Client: The target is ribonuclease HI from Ferrovum: MTQITFPNNRPIDAYTDGSHNPNTGESDWGVVFVVDGIDVGRAGGKLFGNIDPFRAELHALIGAVRLTPPRSIVTFYTDSLFVVTVYGKRYYDQAPELWNEFLNAVGDKVIRLEWIKGHAENEHNLEADLIARKVAGR

The starting nanobody is: QLQLVESGGGLVQAGGSMRLSCAASGSISKDLMGWHRQAPGKQRELVAAIMLGYTAYDDSVKGRFTISRDNTKNTVYLQMNSLKVEDTAVYYCARYEVSRDDFAYWGQGTQVTVSS

Backbone model:
């Protein structure tokens, strides 16, 4: 069980990434947590089964939100425009079971999703991708 | 196979307006659709996107460009106002593919040229 210590009552920034290797079929997820501009912890994991890039990103959200404290305020930064849009409109036709898992893990937290353009324009999102790749042993 | 055909491009003076159209061969009413552009020597970049009334814009076009959709015509529009020379590019319409988490199904493009 990964243990991350979050400063009390401070907004958390979570930079998530889901990764899929088309050559091996392996998928992974990663997150970098930032509070007041400081990296307070990192996590990731392997994903098993037939996981496409969209579902890998959802698993990254689920993994990340489970690691945050109850009643925390969390902003998720993702490079998936589709994920942000679907969440914003509450249109969960794609992968409704994963969305339900995410929303259950959100519980009494206050969350927001923000879209960021590509890995090259955000160092924390690039770091989350690298964490996911390390978990896959690549 | 979904087909997308862009139209409405051409030559326009800086400060002018132009509307691009993207006609789809089938329903796109629930799809994430995007307008992209590619200037000479540059990589293709997302300009605007629309899904179910949600819209997103690149910072360089905010306040000047408006993406919209007419589901009865299976058509996506890009209204471009206050055009600048740097808006000169080939504009492409594309549909997002969920399994790739990226845009796919591209049209042939329509040239927009903004003269000073």
């Amino acid at each position: 069980m990964t243990q991350i210590t979050f400063p009390n009552n401070r907004p958390i920034d979570a930079y998530t990434d889901g990764s899929h290797n088309p050559n091996t079929g392996e998928s992974d997820w990663g997150v970098v947590f930032v509070v007041d501009g400081i990296d307070v912890g990192r996590a990731g994991g392997k994903l098993f089964g037939n996981i496409d890039p969209f579902r890998a990103e959802l698993h990254a959200l689920i993994g990340a939100v489970r690691l945050t404290p109850p009643r925390s305020i969390v902003t998720f930064y993702t490079d998936s425009l589709f994920v942000v849009t679907v969440y914003g409109k509450r249109y969960y036709d794609q992968a409704p079971e994963l969305w339900n898992e995410f929303l259950n893990a959100v519980g009494d937290k206050v969350i927001r999703l923000e879209w960021i353009k590509g890995h090259a324009e955000n160092e924390h999102n690039l770091e989350a991708d690298l964490i996911a790749r390390k978990v896959a042993g690549r | 196979q979904l087909q997308l055909v862009e139209s409405g491009g051409g030559l326009v003076q800086a400060g002018g307006s132009m509307r691009l159209s993207c006609a789809a061969s089938g329903s796109i009413s629930k799809d994430l659709m995007g307008w992209h552009r590619q200037a000479p020597g540059k990589q293709r970049e997302l300009v605007a996107a629309i899904m179910l009334g949600y819209t997103a814009y690149d910072d360089s076009v905010k306040g000047r460009f408006t993406i919209s959709r007419d589901n009865t015509k299976n058509t996506v529009y890009l209204q471009m106002n206050s055009l600048k020379v740097e808006d000169t590019a080939v504009y492409y319409c594309a549909r997002y593919e969920v399994s790739r988490d990226d845009f796919a199904y591209w049209g042939q493009g329509t040239q927009v040229t903004v003269s000073s």

Where do they meet?

Consultant: Mostly at the target's helical residues P53, F54, L81, F82, T85, V86 and K89, with S80, Y91, Q94, W115 and K117 around them. All three of the binder's CDR loops take part. Numbering is sequential along each chain, not by an antibody scheme. Every structure and outcome here is predicted, and none is measured.

Client: What does the first trial, A56F in CDR2, do?

Consultant: It ranks higher and becomes the working design. Alanine only grazes the target's L81, while phenylalanine rests against it, probably covering more of that hydrophobic side chain.

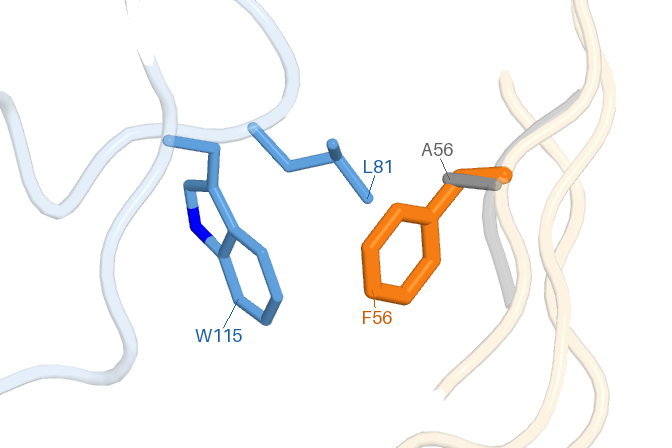
A56F, with the old side chain gray, the new one orange, and target residues L81 and W115 blue. Dashes in these pictures mark polar contacts in a single prediction; the text counts only contacts that most of the models share.

Client: And Y54W, in the same loop?

Consultant: The ranking is about level, so tyrosine stays. Tryptophan keeps the contacts with the target's T85 and K89 and also reaches L81, with no evident benefit.

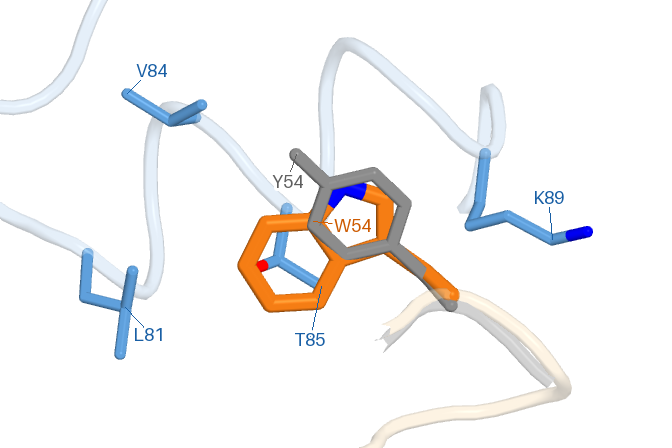
Y54W beside target residues L81, V84, T85 and K89.

Client: What about L32Y/D101I, in CDR1 and CDR3?

Consultant: That pair ranks far lower. In the working design, L32 meets the target's L81 and F82, while D101 lies against its P53 and F54 and hydrogen-bonds to its S80. The variant cannot be placed reliably, so its contacts are unknown. Isoleucine's side chain cannot form that bond, but neither substitution can be blamed alone.

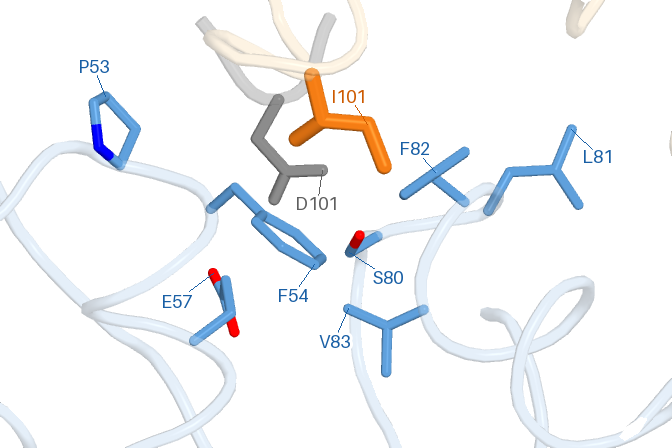
D101I laid onto the earlier design's pose, near target residues P53, F54, E57 and S80.

Client: How does L32M/Y54N fare?

Consultant: It ranks higher, and both substitutions join the working design. Flexible methionine keeps the target's L81 and F82 and adds T85, while the smaller asparagine leaves T85 but stays against K89. The binder's L52 regains its starting contact and backbone hydrogen bond with the target's K89, and its framework L46 leaves the target's W115. The credit belongs to the pair.

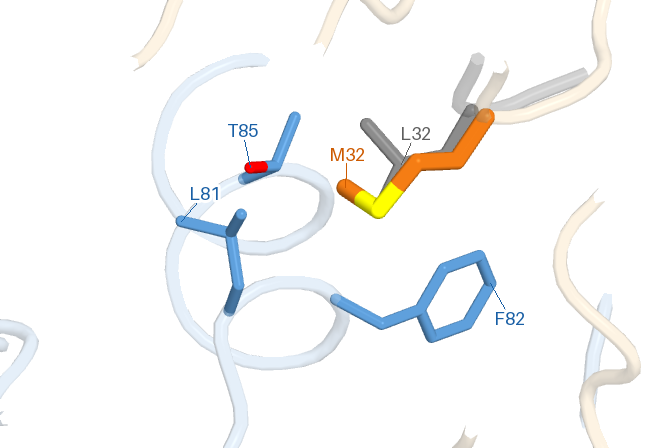
L32M with target residues L81, F82 and T85.

Client: What of K30L/V98I, in CDR1 and CDR3?

Consultant: This trial ranks lower. Lysine lies along the target's Y91, which leucine hardly reaches. Isoleucine meets the target's F54, F82 and Q94 just as valine does. The reduced Y91 contact may matter, but this trial cannot separate the two effects.

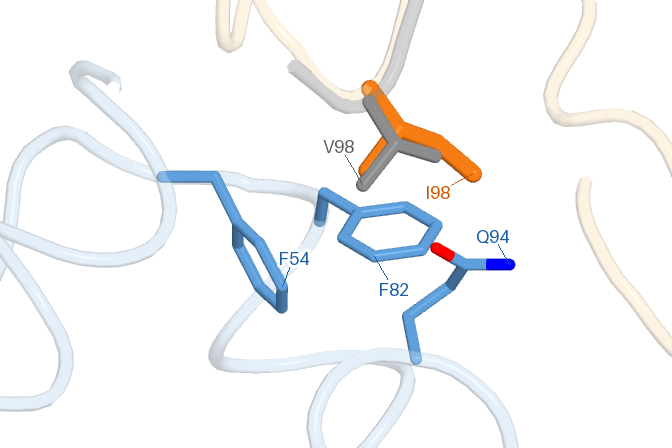
V98I with target residues F54, F82 and Q94.

Client: And A49Y, in CDR2?

Consultant: It comes out lower. Alanine only skims the target's L81, whereas tyrosine contacts L81 and T85 and hydrogen-bonds to the latter. However, the binder's F56 loses the target's L81, and its L52 stops resting against the target's K89. The ring may be displacing useful neighbours.

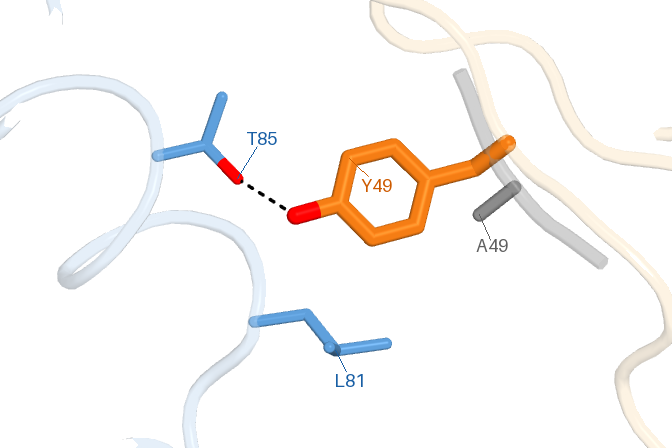
A49Y beside target residues L81 and T85.

Client: What happens with D101Y?

Consultant: The design ranks lower. Aspartate sits near the target's E57, another negative charge, but hydrogen-bonds to its S80. Tyrosine removes that repulsion and touches the target's P53, F54, E57 and S80, bonding to D79 instead. A small side chain bonded to S80 appears to suit this spot better.

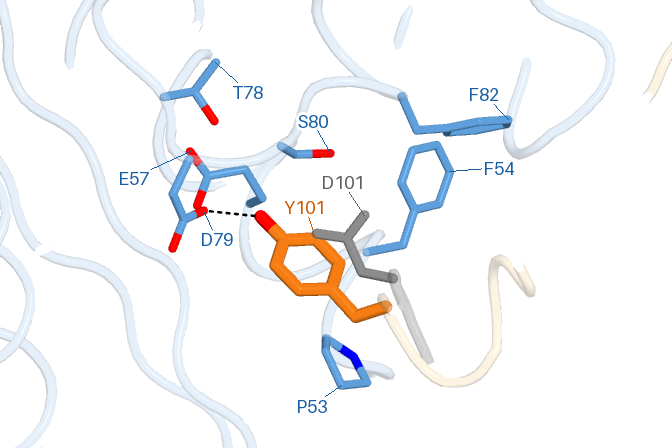
D101Y among target residues P53, F54, E57, D79 and S80.

Client: How about L52I, in CDR2?

Consultant: It ranks lower than the working design. Leucine contacts the target's K89 and Y91, with a backbone hydrogen bond to K89. Isoleucine retains only Y91, which the binder's M51 now loses. Branching next to the backbone may shift the loop.

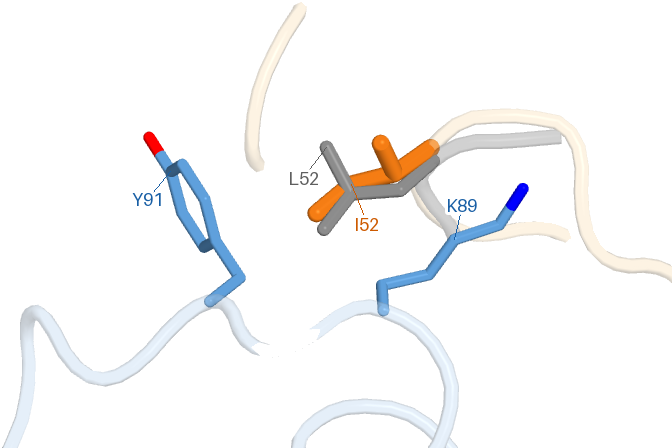
L52I with target residues K89 and Y91.

Client: And L52W at the same position?

Consultant: Also lower. Tryptophan reaches the target's K89 and Y91, but the backbone bond is gone, and the binder's M51 loses the target's V86 and Y91. Extra bulk seems to unsettle the loop too.

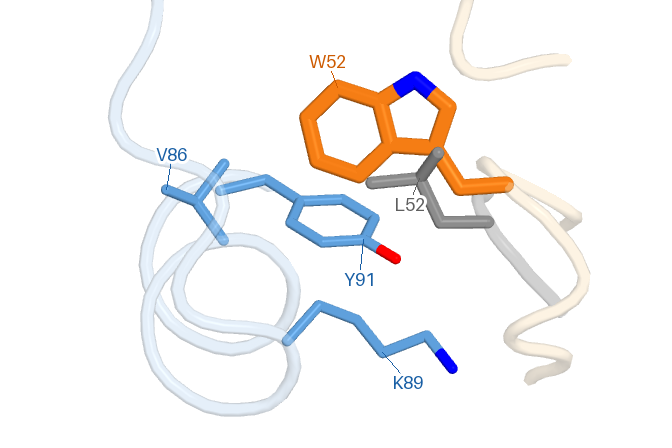
L52W with target residues V86, K89 and Y91.

Client: What does V98I do by itself?

Consultant: Alone, it ranks lower. Both side chains meet the target's F54, F82 and Q94, and the binder's L46 even regains the target's W115, so the contacts don't explain the drop. The earlier K30L/V98I result therefore need not be due to K30L.

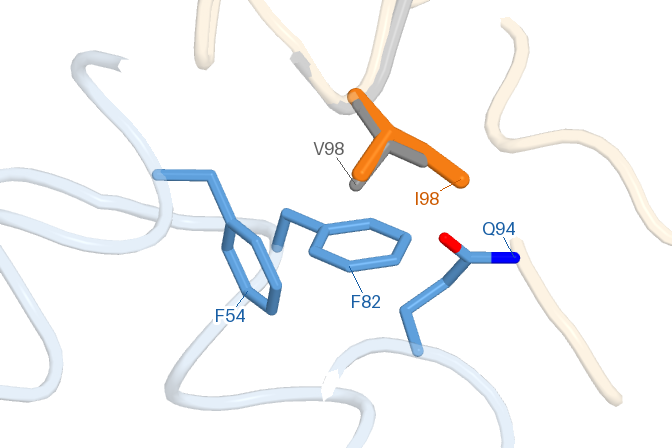
V98I beside target residues F54, F82 and Q94.

Client: Where does F56L land?

Consultant: Lower, so phenylalanine stays. Either residue touches the target's L81 and W115 in this comparison. A flat ring may fit there better, though the contacts alone show no difference.

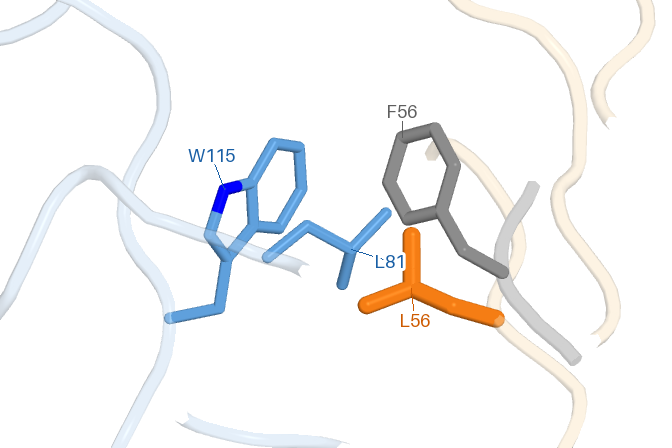
F56L with target residues L81 and W115.

Client: And F56H/D58S, both in CDR2?

Consultant: The ranking is essentially unchanged, and the working design stands. Histidine, also a flat ring, keeps the target's L81 and W115. Serine loses aspartate's salt bridge to the target's K117 and finds no lasting partner. That bridge may be dispensable, unless histidine is compensating.

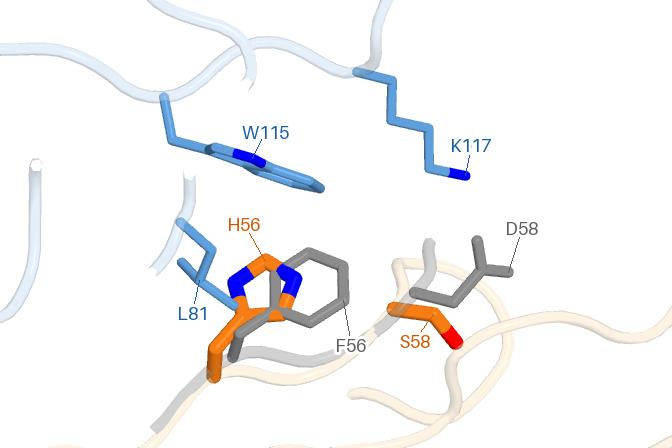
F56H/D58S with target residues L81, W115 and K117.

Client: What comes of Y96F, in CDR3?

Consultant: It ranks higher and is carried into the working design. Both rings lie against the target's F82, so the contacts offer no explanation. Possibly the tyrosine hydroxyl is poorly accommodated beside this hydrophobic surface.

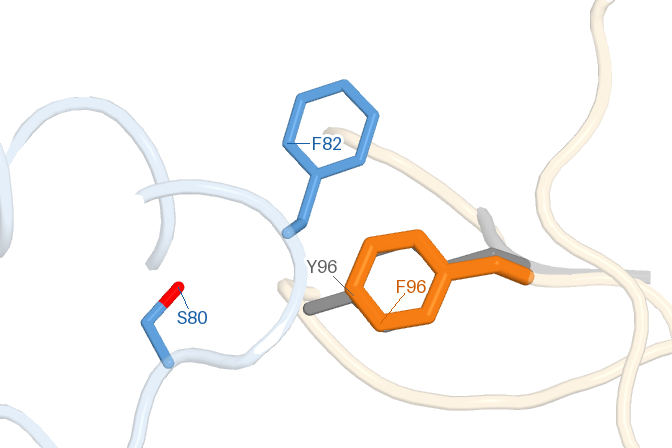
Y96F near target residues S80 and F82.

Client: How does L52V compare?

Consultant: It ranks far lower. Valine holds no consistent target contact, losing K89, Y91 and the backbone hydrogen bond. It branches like isoleucine and is shorter, which may explain the larger loss.

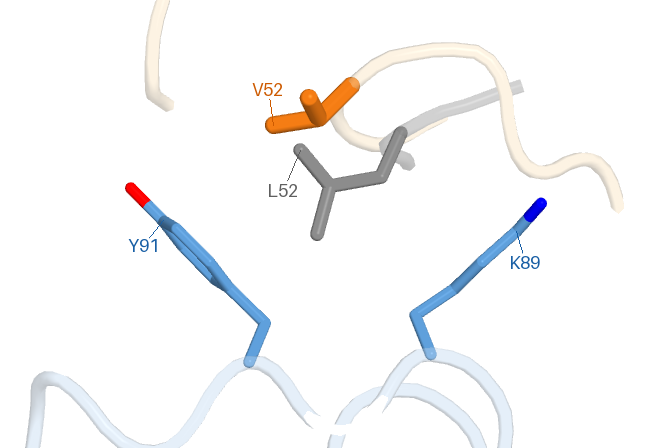
L52V with target residues K89 and Y91.

Client: And V98T?

Consultant: That substitution puts the design far lower. Threonine keeps valine's contacts with the target's F54, F82 and Q94 and adds a hydrogen bond to Q94, while the binder's S99 loses the target's D52. Burying a hydroxyl beside two phenylalanines plausibly costs more than the bond returns.

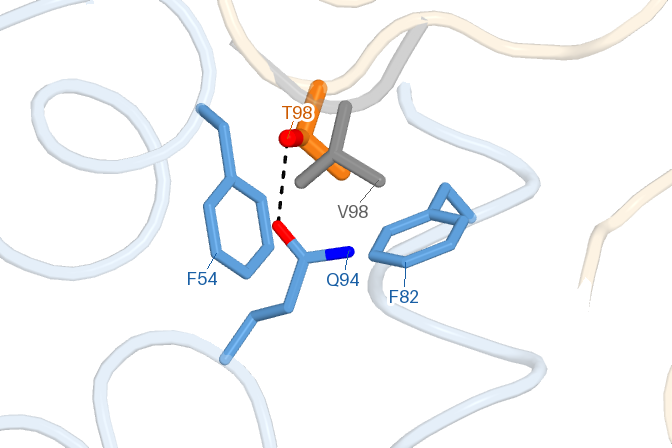
V98T with target residues F54, F82 and Q94.

Client: Which design is best overall?

Consultant: The one carrying L32M/Y54N/A56F/Y96F. It ranks far higher than the start, with moderate confidence in its predicted interface. Its sequence is: QLQLVESGGGLVQAGGSMRLSCAASGSISKDMMGWHRQAPGKQRELVAAIMLGNTFYDDSVKGRFTISRDNTKNTVYLQMNSLKVEDTAVYYCARFEVSRDDFAYWGQGTQVTVSS

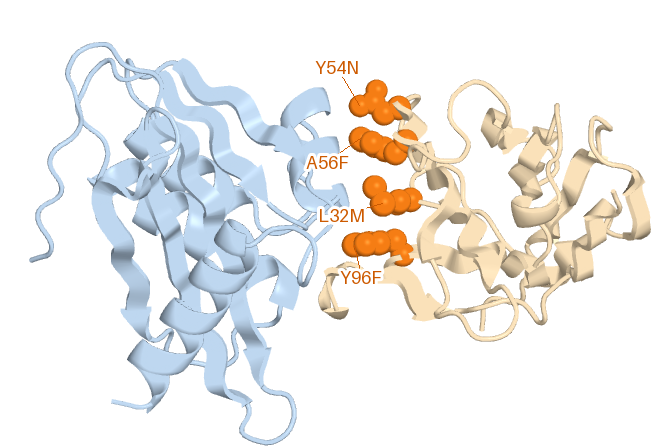
The final complex, with the target pale blue, the binder pale orange, and side chains that differ from the start as orange spheres.

Client: So what does this target want from a binder?

Consultant: The predictions favor hydrophobic cover over the target's L81, F82 and T85, supplied by the binder's M32, M51, F56 and F96. M32 is supported only together with N54, and M51 is never varied. They prefer a flat ring at binder position 56 and phenylalanine over tyrosine at 96. They also favor leucine at 52, with its backbone bond to the target's K89, compact, nonpolar valine at 98 against the target's F54 and F82, and aspartate at 101 bonded to the target's S80.

On the binder, they disfavor tyrosine at 49 or 101, a bulky or beta-branched residue at 52, and a larger or more polar one at 98. A new hydrogen bond is not enough to improve predicted binding, particularly when neighbouring contacts are lost.